Antibody variants against a Claviceps cyanovirin-N domain protein

The target is a cyanovirin-N domain-containing protein from Claviceps, or possibly one domain of it, with this sequence: MYALSLLALLLPLVAADTHNWCTCKSWTKGGDWGVNQQLSYFVCVVDYKGVAKFNPHNHLCERLDGFQFDGDTWEGHCKAAGMGYFPIKPDGTMDISGYPLRVDAALGSC

Its binding site combines helices with loops rich in nonpolar and aromatic side chains, along with some charged ones. The binder is an antibody Fv that starts as: VH: QITLKESGPTLVKPTQTLTLTCTFSGFSFDDVIVKVSWIRQPPGKALEWLALIFANGDTINNPSLKSRLTVTKDTSKNQVVLTMTNMDPVDTATYYCARSLIFLLFDYWGQGTLVTVSS VL: DIQMTQSPSSLSTSVGDRVTITCRASQGIRGLLAWYQQKPGKAPKLLIYEASTLQSGVASRFSGSGSGTDFTFTISSLQPEDVATYFCQQYLGFPATFGQGTKLEIK

Predicted starting complex, target first:
Amino acid sequence: MYALSLLALLLPLVAADTHNWCTCKSWTKGGDWGVNQQLSYFVCVVDYKGVAKFNPHNHLCERLDGFQFDGDTWEGHCKAAGMGYFPIKPDGTMDISGYPLRVDAALGSC
Amino acid sequence: QITLKESGPTLVKPTQTLTLTCTFSGFSFDDVIVKVSWIRQPPGKALEWLALIFANGDTINNPSLKSRLTVTKDTSKNQVVLTMTNMDPVDTATYYCARSLIFLLFDYWGQGTLVTVSS
Amino acid sequence: DIQMTQSPSSLSTSVGDRVTITCRASQGIRGLLAWYQQKPGKAPKLLIYEASTLQSGVASRFSGSGSGTDFTFTISSLQPEDVATYFCQQYLGFPATFGQGTKLEIK
């Protein structure tokens, strides 16, 4: 009868505010916006330890089972870490041999 | 309601190991951008940053004190522990723990604890 | 390490006066400078970060300016409750380093 009112069940099953992958984009004065692989890796292994893993082939932070990214939360992490982060070594630990890396602006992209 | 409080001995002898605990409330390492630092102030001197621990347990020590400092955490207790070996009278200072969200920008501090190193 | 040189080391002035404190870094710090207020027997309180950004809940009479290596902290009209020691701190690198402080008193 009002089958069209139940067409809300035909909307995409993907949650509107959750994501399977995220990456950080950054900008530094004199350059263009782009994906920042080092910042993305740092956020993934430091801030999302235990709930996500970094994929070295596509340079995305990918969810583990039982987790979904909130895009705004991820973006907040990119911006905060962009004010001071480190390269991640192959063993998954921070490389603190130099000054922290910093960017002039950062965004999340999920 | 963010608070941090330092606890531990107020007097240690030269060569002894100092252990201080920072207990905090109103935030936790479940917020993974949280970092906690130890900072000291010798009487009449500038503040000196000692060490930092990330929510994931990774640490950074001041290079001038690197081999003497160990920082650990207990996330479930909201605690960070500083261990500092081979104490000397020049290490007499007020010791603070402090929170940062932005790397090395300290938005909340404990009230500090004075540690005197004396024979 | 990045050295932070702060001046003056002490300052005595009157309620209502404009107060200016300077801080110089031994190298450029890209504006990553904080100002703290420390009252006797209390922990430092963050007032200003990024050289000029006022921390939430901090009175508007406090301000900061500068870039590169030279930074200025200003109290536009000194109040009795502003008696404290004021420190600058760079957070570009580690170790974080602090100025020696400026003890502010009222005449």

Binder residues carry H: for the heavy chain or L: for the light chain, and unprefixed residues belong to the target. Numbering is sequential along each chain, not by an antibody scheme. All structures and effects on binding here are computed, not measured.

At the start, the heavy chain meets helical residues including V46, D47, H77, A80 and M83, and loop residues including F86 and M94. The light chain faces I96, Y99 and R102. Each variant is made from and compared with the reference, the best design so far.

In which direction does L to Y at position L:92 push predicted binding? Upward, and this variant becomes the reference. This CDR-L3 residue keeps its backbone hydrogen bond to R102, while the new ring settles against Y99. The added aromatic contact probably explains the gain.

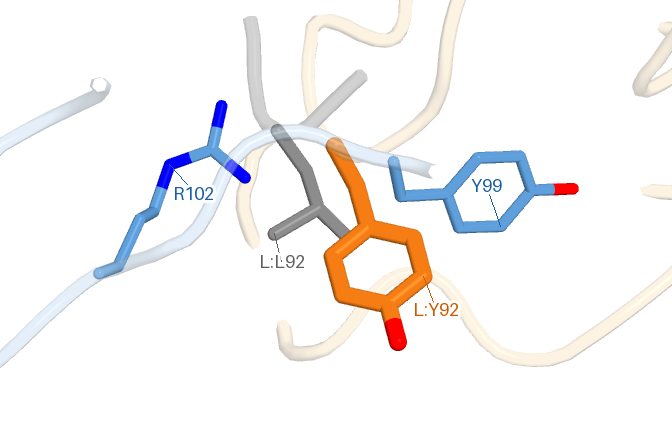
L to Y at L:92, with the old side chain gray, the new one orange, and target residues Y99 and R102 blue. Dashes in these pictures mark polar contacts in a single prediction; a bond that most other predictions lack is treated as absent in the text.

How does V to F at position H:32 alter the modelled interaction? It leaves it about the same, and the reference stands. In CDR-H1, valine touches D47 and H77, whereas phenylalanine touches only H77. Elsewhere L:Q27 reaches Y99, with no net benefit.

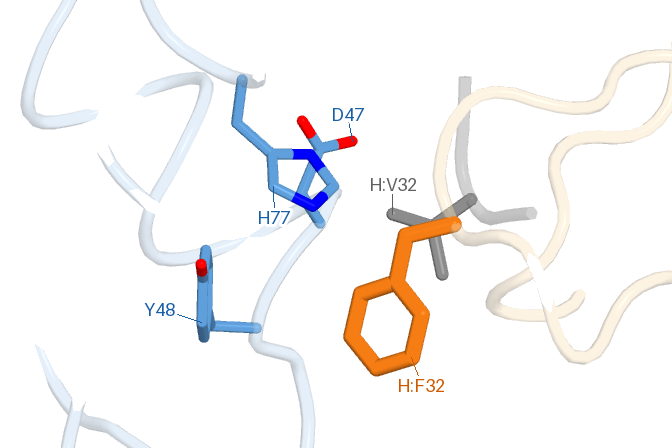
V to F at H:32, with target residues D47, Y48 and H77.

Does V to L at position H:32 strengthen or weaken the predicted complex? It does neither, so the reference stays. Leucine likewise keeps H77 and gives up D47, and L:Q27 again meets Y99. In this background, extra bulk seems tolerated but unrewarded.

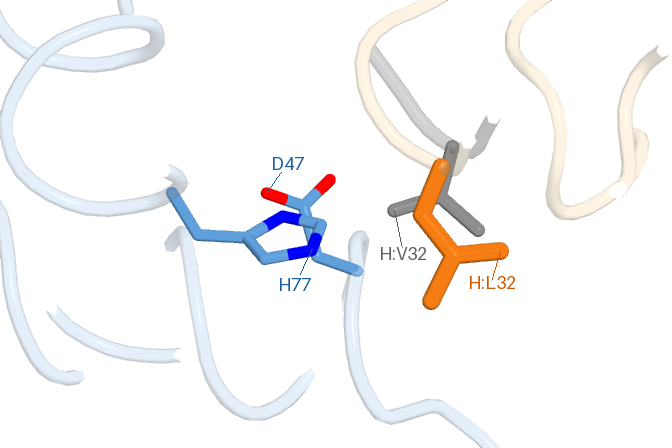
V to L at H:32, with target residues D47 and H77.

Is the variant with I to V at H:33, D to E at H:107 and Y to F at L:92 a predicted improvement? No, it is a step backward and is dropped. In CDR-H1, H:V33 keeps A80 and adds H77, while H:107 in CDR-H3 has no lasting target contact in either form. L:F92 preserves the contacts with Y99 and R102. H:V32 loses D47, but the contacts do not clearly explain the decline.

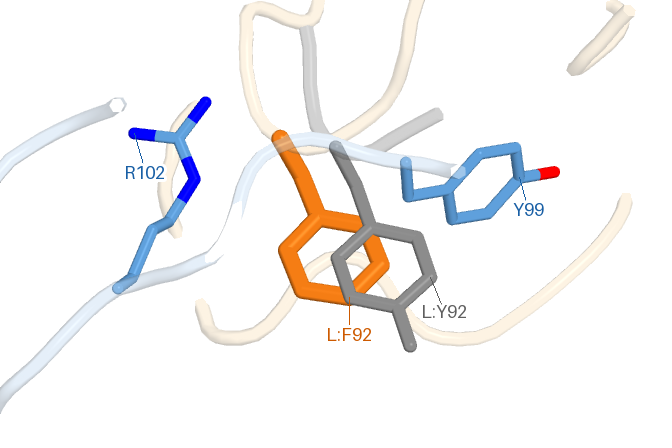
Y to F at L:92, with target residues Y99 and R102.

Do V to L at H:32, F to Y at H:54 and F to L at L:94 make the binder less effective? No, it is predicted to be more effective, and all three edits enter the reference. In CDR-H2, H:F54 touches only M94, whereas H:Y54 also reaches the helical F42 and V46. H:L32 keeps H77 without D47, L:94 in CDR-L3 stays against I96, and the framework residue L:I2 loses Y99. The wider reach of H:Y54 is a plausible cause, though it is not isolated.

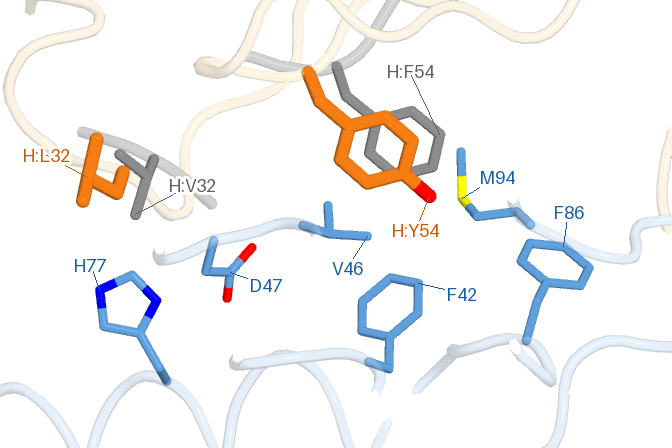
F to Y at H:54 and V to L at H:32, with target residues F42, V46, D47, H77 and M94.

Is the variant with Y to M at H:54, N to W at H:56 and F to A at H:103 a stronger binder? No, it is predicted to be far weaker and is set aside. In the reference, H:Y54 spans F42, V46 and M94, while H:N56 in CDR-H2 hydrogen bonds to the V46 backbone and touches K49. H:F103 in CDR-H3 covers G84, F86 and P100. The variant cannot be placed reliably on the target, so its contacts are unknown, but removing those rings may be costly.

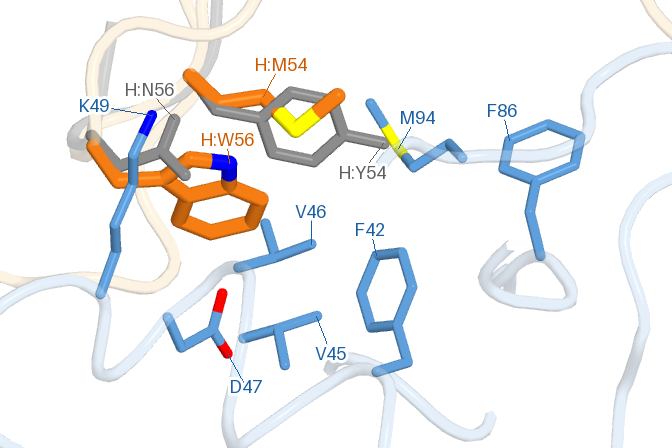
N to W at H:56 and Y to M at H:54, overlaid on the reference pose, with target residues F42, V46, K49 and M94.

Which way do Y to L at H:54 and Y to F at L:92 move predicted binding? Sharply downward, and neither is kept. Again, no dependable bound arrangement emerges. L:F92 retains a ring that could meet Y99, whereas H:L54 lacks the one that spans F42, V46 and M94, making the heavy chain edit the likelier cause.

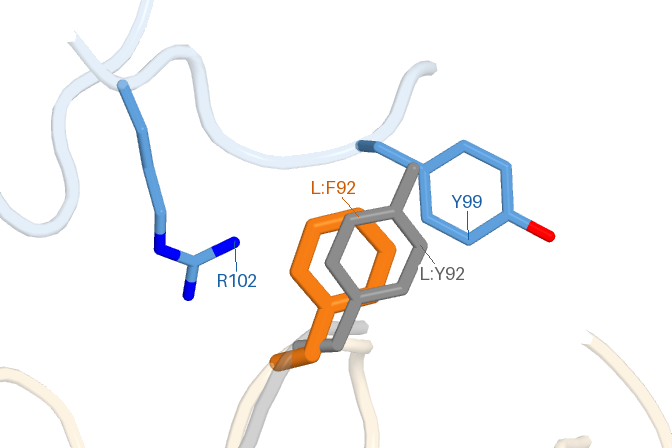
Y to F at L:92, overlaid on the reference pose, with target residues Y99 and R102.

How do L to V at H:32, Y to F at H:54 and D to N at H:58 alter the modelled interaction? It is greatly diminished, and the reference holds. H:V32 still touches H77, but H:F54 loses its hold on F42, V46 and M94. In CDR-H2, H:58 trades a salt bridge with K49 for contact with V46 and a hydrogen bond to its backbone, while L:L94 gains F86. The lost ring contacts and charge pairing may both matter.

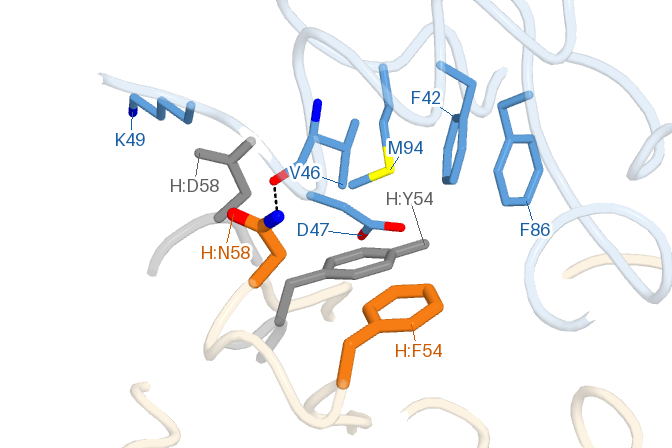
Y to F at H:54 and D to N at H:58, with target residues F42, V46, K49 and M94.

Does Y to F at position L:91 strengthen or weaken the predicted complex? It strengthens it, giving a new reference. This CDR-L3 residue hydrogen bonds to R102 through its backbone either way. The gains lie elsewhere: H:L32 meets Y48, H:I102 in CDR-H3 meets A80, and L:E50 in CDR-L2 meets M83. Removing the hydroxyl may let the binder sit more snugly against the helices.

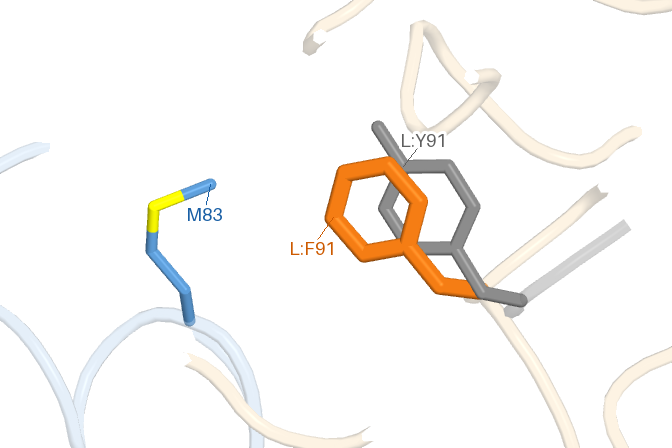
Y to F at L:91, with target residue M83.

Are L to Y at H:101, R to S at L:30 and L to M at L:32 predicted to improve on the reference? No, together they are a step backward and are discarded. H:101 in CDR-H3 only grazes A80 before and after. In CDR-L1, L:M32 keeps R102 and adds M83, but L:S30 lacks the salt bridge that arginine makes with D104. H:L32 also loses Y48 and H:I102 loses A80, so the cost may be shared.

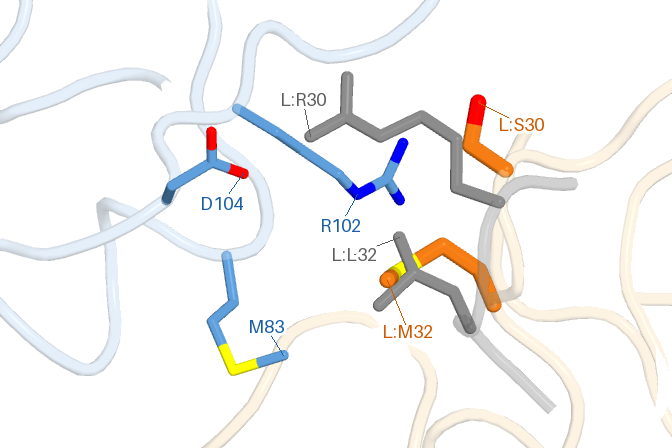
L to M at L:32 and R to S at L:30, with target residues M83, R102 and D104.

Does Y to F at position L:92, by itself, make the binder less effective? No, it is predicted to be about equally effective, and the reference keeps tyrosine. Both rings rest against Y99, and the backbone bond to R102 persists. The hydroxyl looks dispensable, which suggests that the earlier declines involving this edit come from its companions.

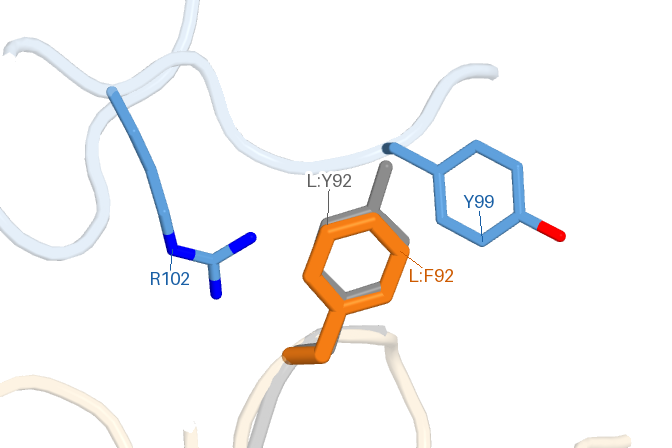
Y to F at L:92, with target residues Y99 and R102.

Is the variant with L to K at position H:32 a stronger binder? No, it is expected to bind about as well, and leucine stays. Leucine lies against D47 and Y48, while lysine lies against D47 and H77 without forming a salt bridge. H:I102 loses A80 and L:E50 loses M83, at no evident cost.

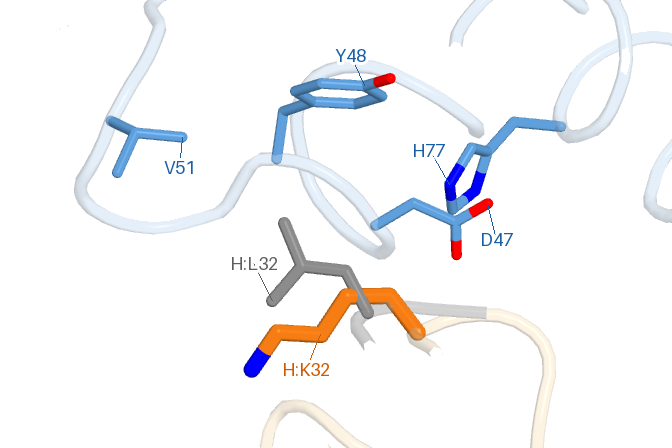
L to K at H:32, with target residues D47, Y48, V51 and H77.

In which direction does F to L at position L:91 push predicted binding? It stays about level, and the reference is unchanged. The bond to R102 survives, as it uses the backbone. A nonpolar side chain seems sufficient here, with or without a ring.

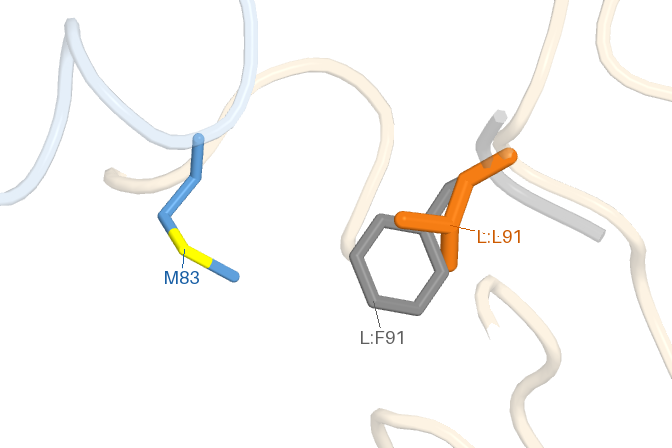
F to L at L:91, with target residue M83.

How does L to V at position H:32 alter the modelled interaction? It is diminished, so leucine remains. Valine keeps D47 and exchanges Y48 for H77, while H:I102 loses A80 and L:E50 loses M83. Lysine shows the same shifts without a penalty, so the contacts do not explain this result. Since valine and leucine tie earlier, a longer side chain may help only in the present background.

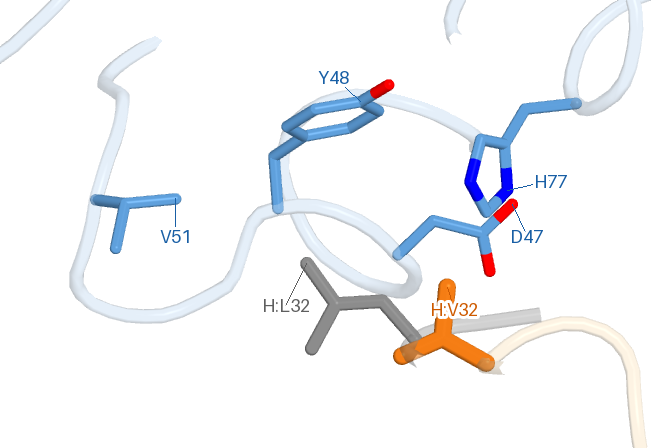
L to V at H:32, with target residues D47, Y48, V51 and H77.

Do D to Y at H:58, R to E at L:30 and Y to D at L:92 strengthen or weaken the predicted complex? They weaken it greatly, and none is kept. H:58 goes from brushing K49 and M94 to resting on M94, which H:I60 in CDR-H2 loses. L:D92 still touches Y99 and replaces its backbone bond to R102 with a salt bridge, while L:E30 forfeits the bridge to D104. Charge reversal near D104 and loss of the ring beside Y99 are both plausible costs.

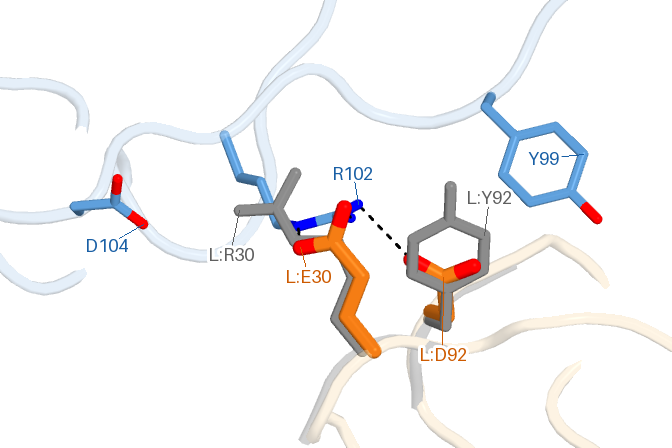
Y to D at L:92 and R to E at L:30, with target residues Y99, R102 and D104.

Is the variant with L to V at H:32, Y to F at H:54 and Y to F at L:92 a predicted improvement? No, it is a large step backward, and the reference stands. H:V32 trades Y48 for H77, with the same losses at A80 and M83 as before, and L:F92 keeps its contacts. H:F54 holds M94 but misses F42 and V46. Alone, the L:92 edit is neutral and the H:32 edit costs less than this, which points to the missing H:54 hydroxyl. It may help seat the ring against the helix.

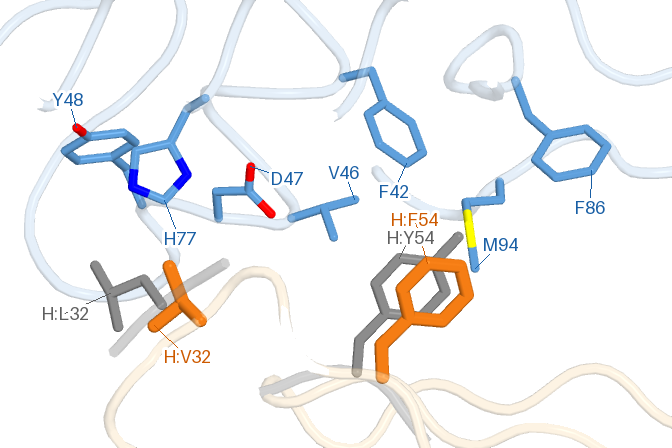
Y to F at H:54 and L to V at H:32, with target residues F42, V46, Y48, H77 and M94.

Does Y to E at position L:92 make the binder less effective? Yes, it is predicted to be less effective, and tyrosine stays. Glutamate keeps the backbone bond to R102 and adds a salt bridge, but leaves Y99. Elsewhere H:I60 gains F86, L:I2 gains Y99, and L:R30 comes close to the similarly charged R102. The new contacts apparently cannot make up for the ring, and repulsion may add to the cost.

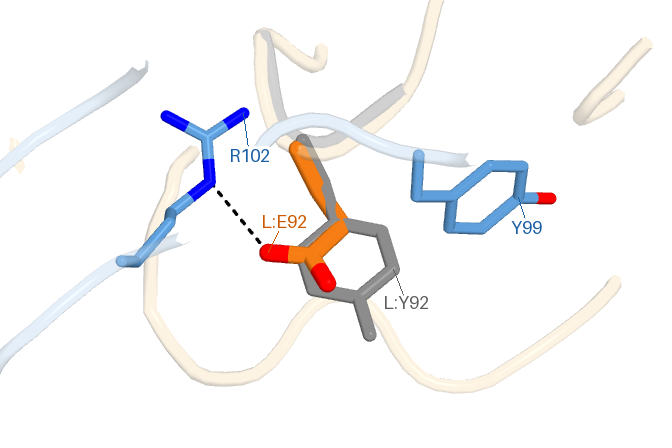
Y to E at L:92, with target residues Y99 and R102.

Is the variant with N to L at H:56 and L to G at L:32 a stronger binder? Yes, it is predicted to be stronger and becomes the reference. H:L56 gives up the hydrogen bond to the V46 backbone, keeps K49 and adds Y48. L:G32 only skims R102, where leucine rests against it, and L:F91 and L:Y92 lose their backbone bonds to that arginine. Meanwhile H:D58 gains M94, H:I60 gains F86 and L:I2 gains Y99. Broader nonpolar contact may outweigh the lost bonds, but neither edit can be credited alone.

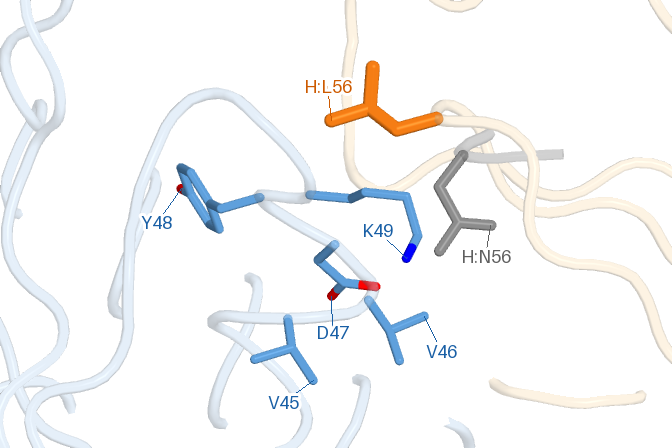
N to L at H:56, with target residues V46, Y48 and K49.

That variant is the best overall and is predicted to bind far better than the start. It carries the edited residues H:L32, H:Y54, H:L56, L:G32, L:F91, L:Y92 and L:L94, and its sequence is: VH: QITLKESGPTLVKPTQTLTLTCTFSGFSFDDLIVKVSWIRQPPGKALEWLALIYALGDTINNPSLKSRLTVTKDTSKNQVVLTMTNMDPVDTATYYCARSLIFLLFDYWGQGTLVTVSS VL: DIQMTQSPSSLSTSVGDRVTITCRASQGIRGGLAWYQQKPGKAPKLLIYEASTLQSGVASRFSGSGSGTDFTFTISSLQPEDVATYFCQQFYGLPATFGQGTKLEIK

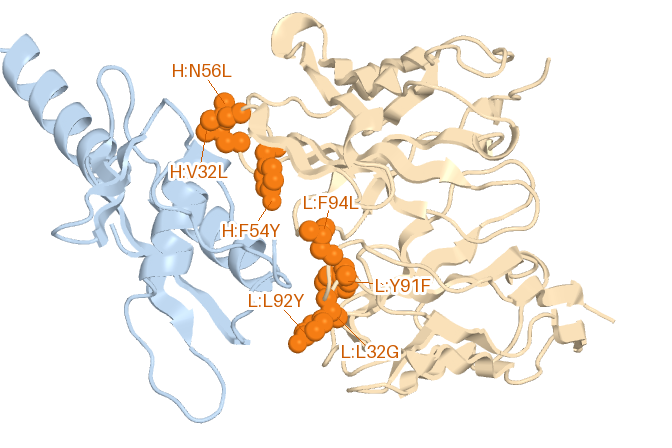
The final complex, with the target pale blue, the binder pale orange, and side chains that differ from the start as orange spheres.

What does this target want from a binder? The predictions favor broad nonpolar and aromatic contact, most clearly a tyrosine at H:54 spanning F42, V46 and M94, and tyrosine or phenylalanine at L:92 against Y99. They favor phenylalanine or leucine at L:91 near M83 and, in the later background, leucine or lysine over valine at H:32. Leucine at H:56 and glycine at L:32 are supported only as a pair.

Around these, nonpolar H:I33 and H:I102 cover H77, A80 and M83, while H:I60, H:F103 and L:L94 gather around F86. H:D58 and L:E50 form salt bridges with K49 and R102, respectively. These roles rest on the modelled structure, as no variant tests them singly.

The predictions argue against replacing H:Y54, even with phenylalanine, and against trading the L:92 ring for an acid to gain a salt bridge. Variants that replace H:F103, H:D58 or L:R30 also fare worse, though always alongside other edits.